The target was an HK97 gp10 family phage protein from Gammaproteobacteria.

Target sequence: MMDIEGYIKALEKARNALDQAADKILDEATKLRSEYWSSATSEDEKARYSFNVVKQESTIRIRWARMTPFRKAGGDIYRVVPKYLTINKGETYPVSKFKDAGPRELSLIVMYEAQLTTLRAELKKNRSIRQLISRRITENKKLL

Starting minibinder: EDEDEDELEEYIRRQFLAAYEEAGFKSPETAEEAYEEFRFYAEYLQYVMGRPLSLEDYLEALRFFIEYLKEEDEAQ

In silico complex, binder last:
Amino acid sequence: MMDIEGYIKALEKARNALDQAADKILDEATKLRSEYWSSATSEDEKARYSFNVVKQESTIRIRWARMTPFRKAGGDIYRVVPKYLTINKGETYPVSKFKDAGPRELSLIVMYEAQLTTLRAELKKNRSIRQLISRRITENKKLL
Amino acid sequence: EDEDEDELEEYIRRQFLAAYEEAGFKSPETAEEAYEEFRFYAEYLQYVMGRPLSLEDYLEALRFFIEYLKEEDEAQ
């Protein structure tokens, strides 16, 4: 007879390890954001796009935004707001989403987006495994 | 100094959370989620201005960001 409670605890430990792994992906994405910002700041050209990394509970989102003027009058440089771009398919933003990017900015976007695509794919795999483990925990708890 | 910057950021965080809660937004977004969006906005402003934000810059940015969120919330 299998020890059901011990099996559940082992699965819970595995699920916690997946959460720790996701935090490492968050750390890498955060590092990439700092590097992107530094690269864009070190040049004379203003970047029209930036990406944000947000963790809410177990969800990590890495999304590009267009920095859009909120109100145009009065020389109000502080009046830009992020407008997130959508991904219609998959985990990659196509180049066409960055309509107003100059050639230099577009090169930076492509370089960082390639890395972010890898991180989004790993997050998706991490979450899929986590869901399977959670289902196994729920089903085994029914046997108690 | 670094200690003063930490105290400034903590003060701004508290001011933002209070202002967000006071506004009573209909959105399911939490105050902490909105604050993360504000931090993203504030970091972008530092990039554009080429310098760290002063207290006055942060408070002005906070005011405009809350105004922006109110307009988005009412448009729903």

All structures and effects described here were predicted by computation, and none was measured.

The first mutant combined Y47M and F64D, for a predicted loss in binding. In the starting binder, Tyr47 lay against the target's Trp37, Thr41 and Ala47 and hydrogen-bonded to the Ala47 backbone, while Phe64 rested on the target's Arg79. The mutant could not be placed on the target with confidence. Removing both aromatic rings may have cost too much contact surface, but neither substitution could be singled out.

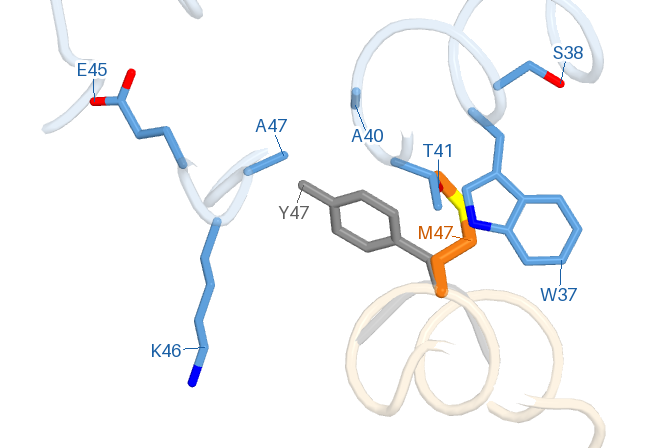
Y47M near target Trp37, Thr41 and Ala47, with the mutant laid onto the earlier pose; the old side chain is gray, the new one orange and the target's residues blue. The close-ups each come from a single predicted structure, whose polar contacts are dashed; some don't hold up in repeat predictions, and the text doesn't count them.

F40Y was expected to give a weaker binder than the starting design. Phe40, on the binder's second helix, sat against the target's strand residues Ser50, Phe51, Asn52, Ala65 and Pro82. With tyrosine there, no reliable binding mode emerged. The added hydroxyl may have lacked room or a suitable partner.

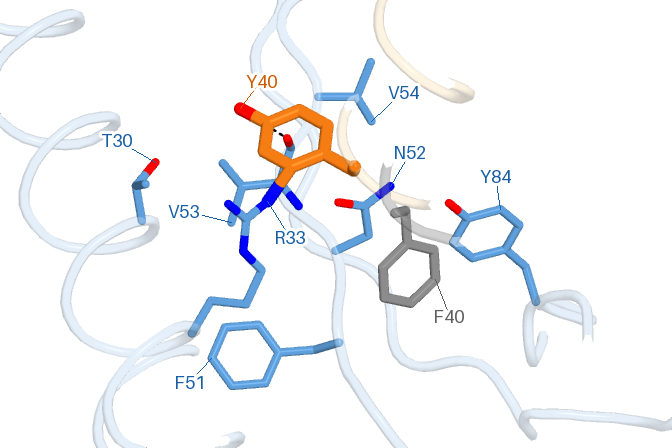
F40Y with target Arg33, Phe51, Asn52 and Tyr84.

With F40M, predicted binding was essentially unchanged, and Phe40 was kept. Methionine still touched the target's Ser50 and Asn52, and exchanged Phe51, Ala65 and Pro82 for Met67 and Tyr84. A sizeable, flexible nonpolar side chain could apparently stand in for the ring.

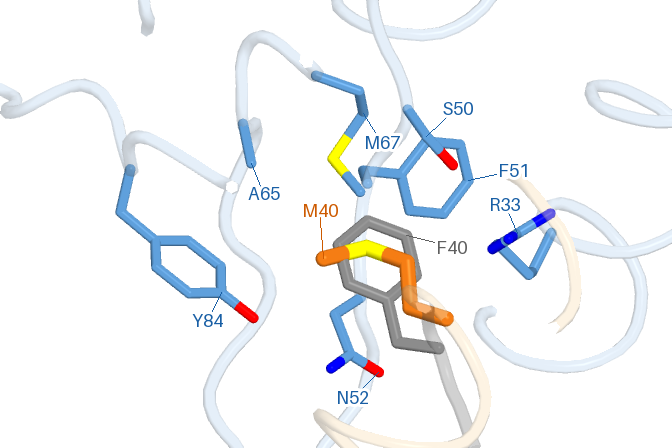
F40M with target Ser50, Asn52, Met67 and Tyr84.

R63E, on the binder's third helix, brought a predicted gain and became the best design so far. Neither arginine nor glutamate made a consistent contact with the target, so direct contacts did not explain the result. The charge reversal may have suited the basic target surface facing this helix, which included Arg71, Lys72 and Arg79.

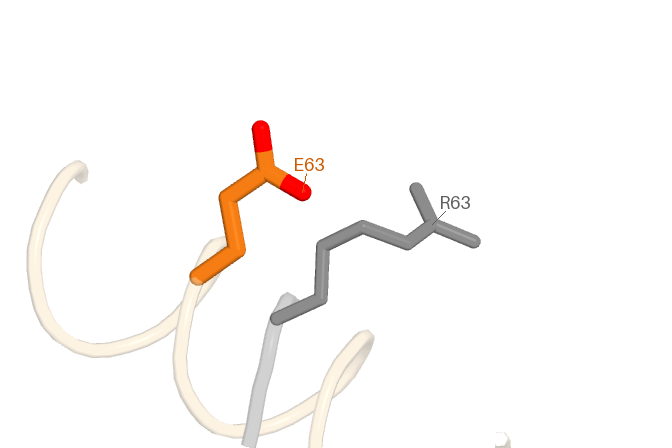
R63E, with no target residue close enough to be drawn.

Adding L45N produced another predicted gain, and the substitution was carried forward. Leu45, on the second helix, had leaned on the target's Ile77 and Tyr78, whereas asparagine only grazed Arg79. Elsewhere, the binder's Phe64 traded target Val81 for Lys72, and its Glu71 settled against target Phe70. The benefit may have come from this shift along the third helix, or from having a polar residue beside the arginine.

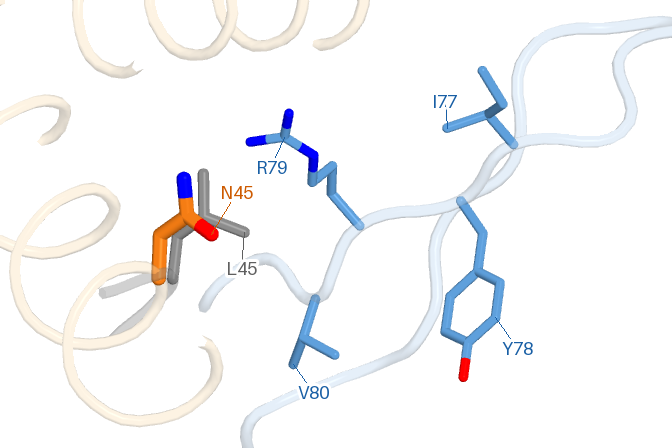
L45N with target Ile77, Tyr78, Arg79 and Val80.

A61Q made no appreciable difference to predicted binding and was not adopted. Ala61, on the third helix, had just brushed the target's Arg79, and glutamine found no lasting partner. The binder's Asn45 picked up a hydrogen bond to the backbone of target Val80, without evident benefit.

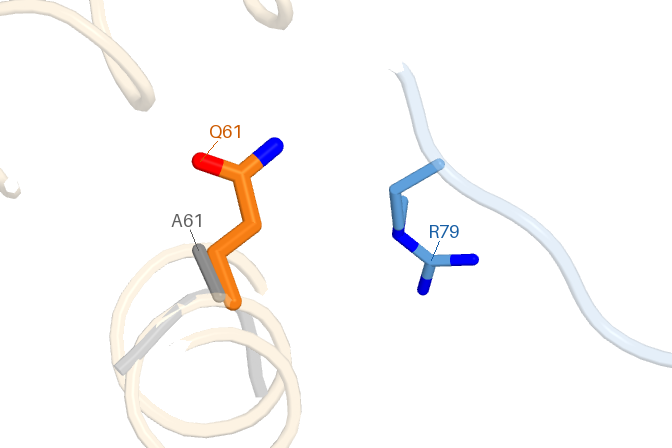
A61Q beside target Arg79.

The E36K mutant was expected to bind more weakly than the best design so far. Glu36, on the second helix, had packed against the target's Val54, while lysine only skimmed Val54 and Asn52. The binder's Glu33 exchanged its hydrogen bond to target Gln56 for one to the Glu57 backbone, and its Glu37 gained one to target Asn52. Farther away, binder Tyr68 and Glu71 both came off target Phe70, suggesting that the charge reversal had disturbed the wider fit.

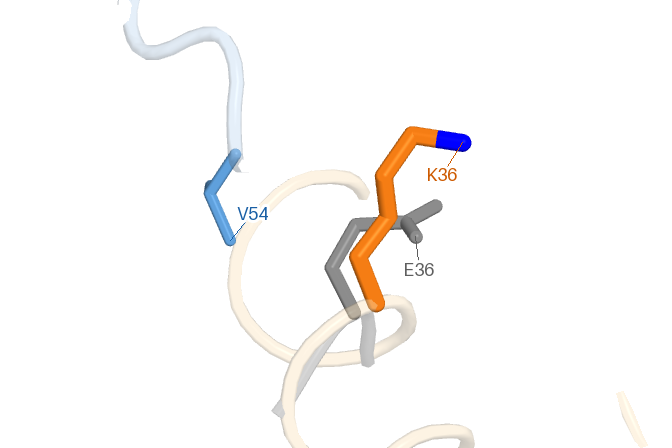
E36K beside target Val54.

A predicted loss also followed E36Y. Tyrosine kept the contact with target Val54 and reached Lys55, and new contacts formed with target Trp37 and Tyr78. However, the binder's Glu37 lost its salt bridge to target Arg63, its Phe40 left Ala65, and its Tyr41 left Pro82. Since lysine and tyrosine both fared worse, glutamate's charge or shape probably helped to seat this helix.

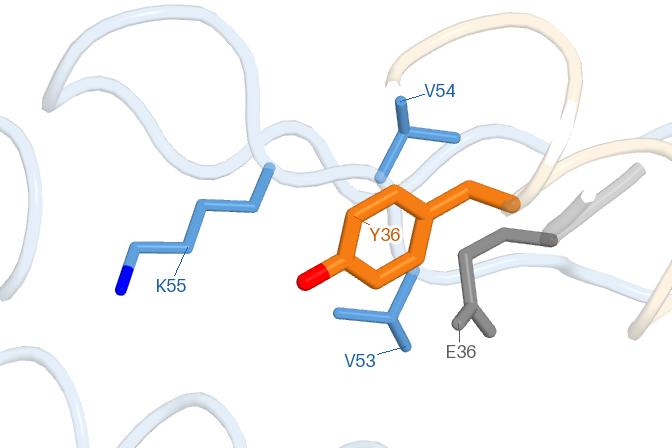
E36Y with target Val53, Val54 and Lys55.

Together, F64L and E67D caused a large predicted loss. On the third helix, Phe64 had spanned the target's Phe70, Lys72 and Arg79, but leucine touched only Lys72 and Ile77. Glu67 had lain against Lys72, whereas the shorter aspartate scarcely reached Arg79. The binder's Tyr68 and Glu71 also lost target Phe70, and its Glu72 lost a salt bridge to target Lys83. New contacts from binder Val48 and Met49 evidently did not compensate, though the damage could not be divided between the substitutions.

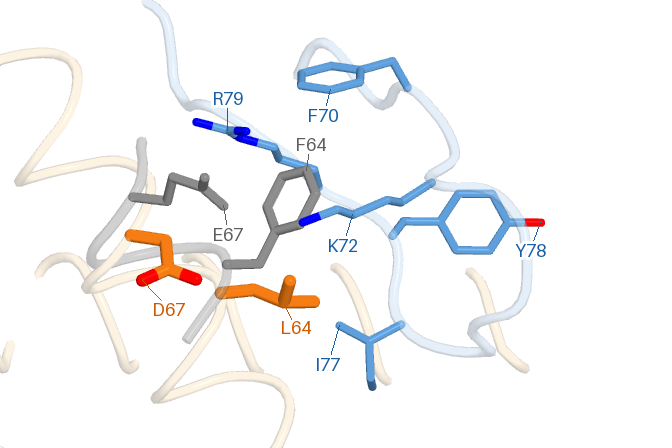
F64L and E67D with target Phe70, Lys72, Ile77 and Arg79.

F40T was expected to be a much weaker binder. In the best design so far, Phe40 was surrounded by the target's Arg33, Ser50, Phe51, Asn52, Ala65, Met67, Pro82 and Tyr84. The threonine mutant yielded no trustworthy pose. Its short, polar side chain presumably could not fill the space that phenylalanine or methionine occupied.

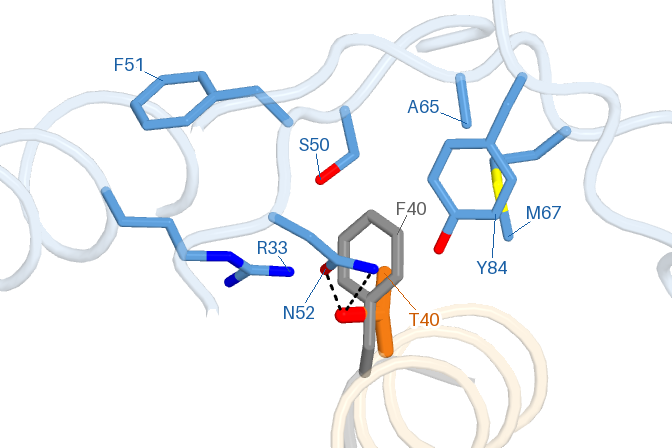
F40T with target Ser50, Phe51, Asn52, Ala65, Met67 and Tyr84.

Enlarging the same residue with F40W led to a predicted loss. Tryptophan retained most of phenylalanine's neighbours and added hydrogen bonds to target Ser50 and the Phe51 backbone. Although binder Tyr41 and Tyr68 also gained contacts, the binder's Glu33, Glu36 and Glu37 lost their links to target Gln56, Val54 and Arg63, respectively. The bulkier ring may have been accommodated at the expense of the preceding helical turns.

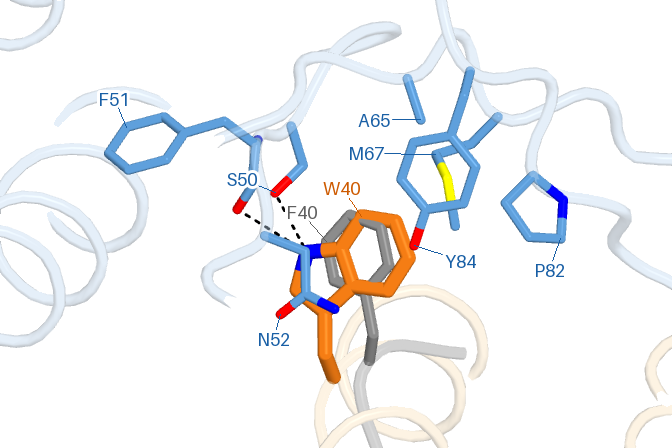
F40W with target Ser50, Phe51, Asn52, Ala65, Met67, Pro82 and Tyr84.

For A61V, the predicted loss was large. Valine pressed on the target's Arg79, which alanine had hardly touched, and binder Tyr44 and Asn45 made new contacts. Yet the binder's Tyr68 and Glu71 separated from target Phe70, and the bridge from its Glu72 to target Lys83 broke. Because the longer glutamine had been tolerated, valine's branching close to the backbone, which suits helices poorly, was a likelier cause than size.

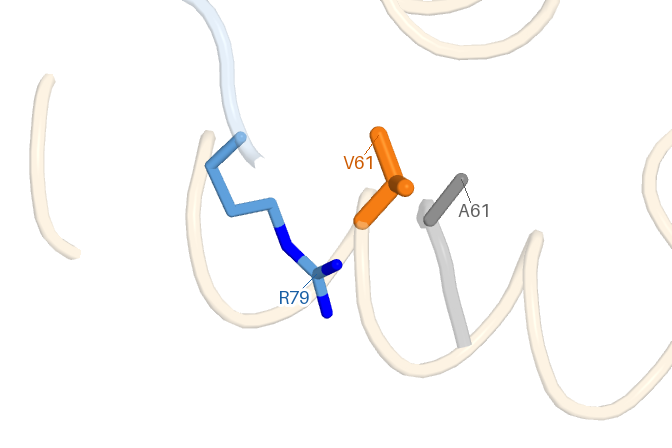
A61V beside target Arg79.

Y41F was expected to be a stronger binder and took over as the best design so far. Tyr41, on the second helix, had covered the target's Val80, Val81 and Pro82. Phenylalanine kept these contacts and added Arg79, which also formed a hydrogen bond with the binder's Asn45. Dropping the hydroxyl probably let the ring sit more comfortably on this largely nonpolar stretch of strand.

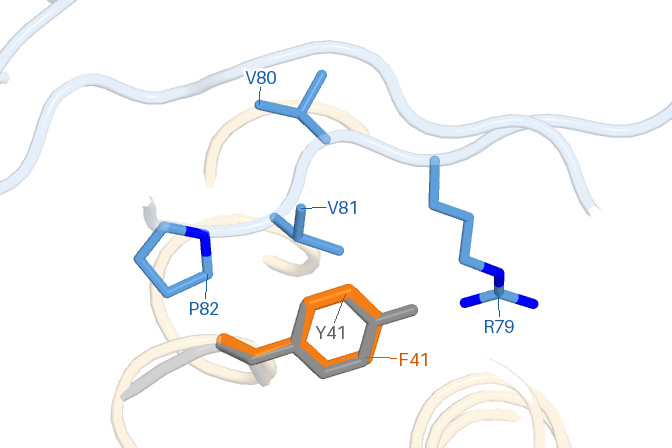
Y41F with target Arg79, Val80, Val81 and Pro82.

F64V resulted in a predicted loss. Valine still reached the target's Phe70 and Arg79 but gave up phenylalanine's contacts with Lys72 and Tyr78. The binder's Glu71 lost a hydrogen bond to the backbone of target Ala73, and its Glu72 parted from target Lys83. Despite gains by binder Glu37, Phe40 and Glu67, valine seemed too small to hold the third helix in place.

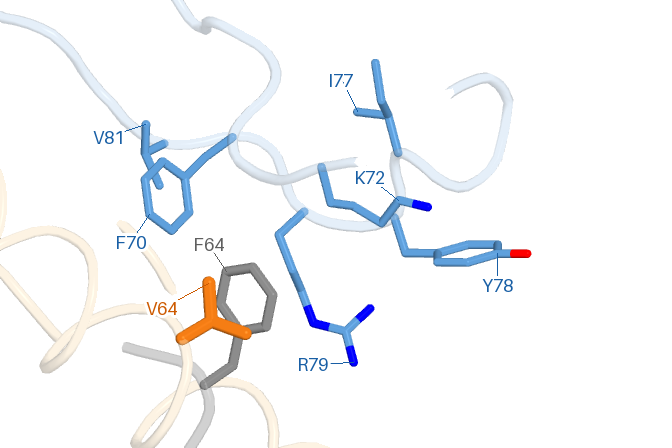
F64V with target Phe70, Lys72, Tyr78 and Arg79.

The pair N45E and M49D gave a predicted gain, and both were carried forward. Glu45 replaced asparagine's hydrogen bond to target Arg79 with a salt bridge, while position 49, farther along the second helix, had no stable contact before or after. The binder's Tyr47 gained hydrogen bonds to the backbone of target Trp37 and Ser38, and its Phe65 met target Val81, although binder Glu33 and Glu37 lost contacts. Extra negative charge near Arg79 was a plausible explanation, but this mutant could not show which substitution helped.

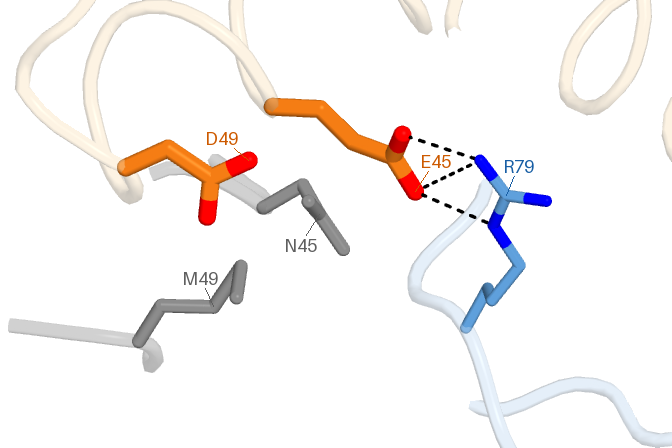
N45E and M49D near target Arg79.

Repeated on this new background, F64V was expected to bind far more weakly. Valine again kept the target's Phe70 and Arg79 while losing Lys72. The hydrogen bonds from binder Tyr47 to target Ser38 and from binder Glu71 to target Ala73 disappeared, as did Phe65's contact with target Val81. Binder Glu33 and Glu37 recovered contacts, but these apparently mattered less than the reach of the ring at position 64.

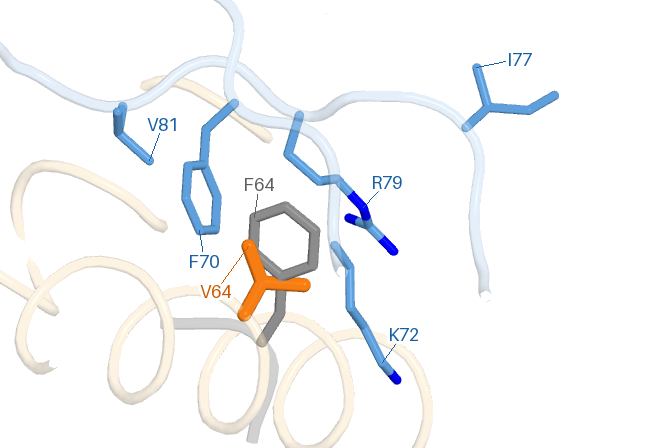
F64V with target Phe70, Lys72, Arg79 and Val81.

The reversion E45N, with Asp49 retained, delivered a predicted gain and became the best design so far. Asn45 simply packed against target Arg79, and it was now Asp49 that formed a salt bridge with that arginine. The binder's Glu37 gained contacts with target Lys83 and Tyr84, including a backbone hydrogen bond to the latter, while binder Glu36 and Glu71 let go of target Val54 and Ala73. This design differed from the Y41F mutant only by M49D, which pointed to Asp49 as the useful half of the earlier pair. Two neighbouring acids may have competed for the same arginine.

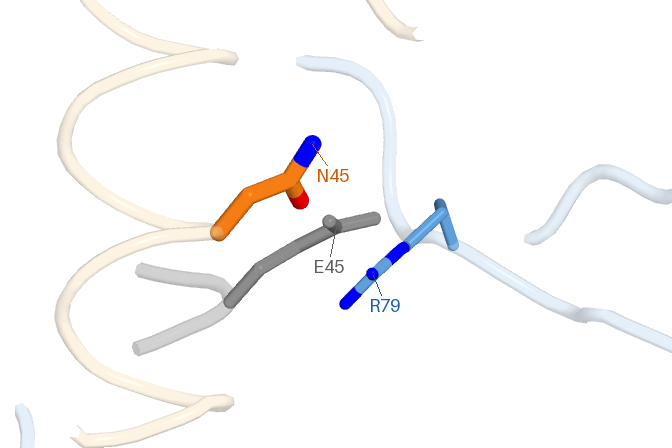
E45N beside target Arg79.

Combining L53F and Y68F produced a large predicted loss. Leu53, in a binder loop, had no regular target contact, and phenylalanine there only grazed Arg79. On the third helix, Phe68 kept tyrosine's contacts with target Phe70 and Val81 but not Thr68. The binder's Glu37 shifted from target Lys83 and the Tyr84 backbone to Arg63 and another hydrogen bond with Tyr84, and its Phe40 left target Trp37. These changes did not clearly explain so large a drop, and either substitution could have been responsible.

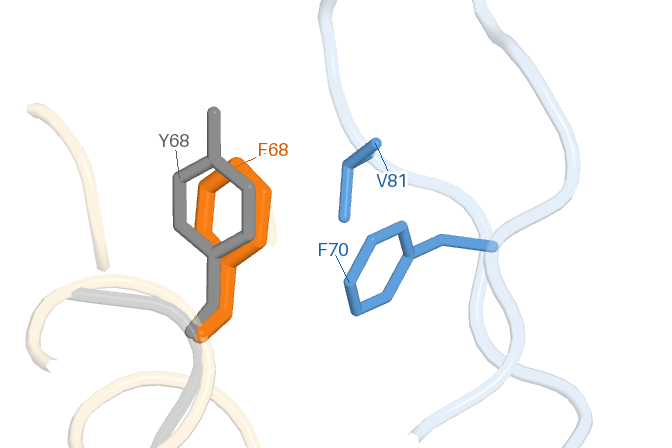
Y68F with target Phe70 and Val81, with the old binder laid onto the new pose.

The best design overall was the E45N mutant, which differed from the start by Y41F, L45N, M49D and R63E. It had a confidently modelled interface and was expected to be a far stronger binder than the starting design.

Final sequence: EDEDEDELEEYIRRQFLAAYEEAGFKSPETAEEAYEEFRFFAEYNQYVDGRPLSLEDYLEALEFFIEYLKEEDEAQ

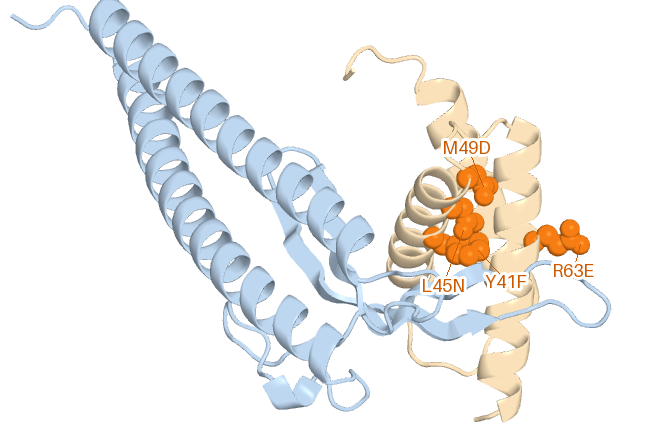
The whole final complex, with the target in pale blue, the binder in pale orange and the side chains that differ from the start as orange spheres.

Taken together, the predictions favored a nonpolar core flanked by acidic residues. Binder position 40, set among target Ser50, Phe51, Asn52, Ala65, Met67, Pro82 and Tyr84, needed a sizeable hydrophobic side chain, either phenylalanine or methionine. Position 41 preferred phenylalanine to tyrosine over the strand from Arg79 to Pro82, and position 64 did best with phenylalanine spanning target Phe70, Lys72 and Arg79. Binder Tyr44 and Tyr47 on target Trp37, and Tyr68 on target Phe70 and Val81, extended this core, though none was tested alone.

Around the core, the modelled interface paired binder acids with target bases: Asp49 with Arg79, Glu63 and Glu67 with Lys72, Glu29 and Glu72 with Lys83, and Glu43 with Arg33. Glutamate was also favored at position 36, where it ended up hydrogen-bonded to target Gln56, and neutral asparagine was favored at 45.

The predictions argued against tyrosine, tryptophan or threonine at binder position 40, lysine or tyrosine at 36, valine at 61 or 64, and a second acid at 45 once Asp49 was present. New local contacts often came with a predicted loss when the third helix loosened its hold on target Phe70 or Lys83.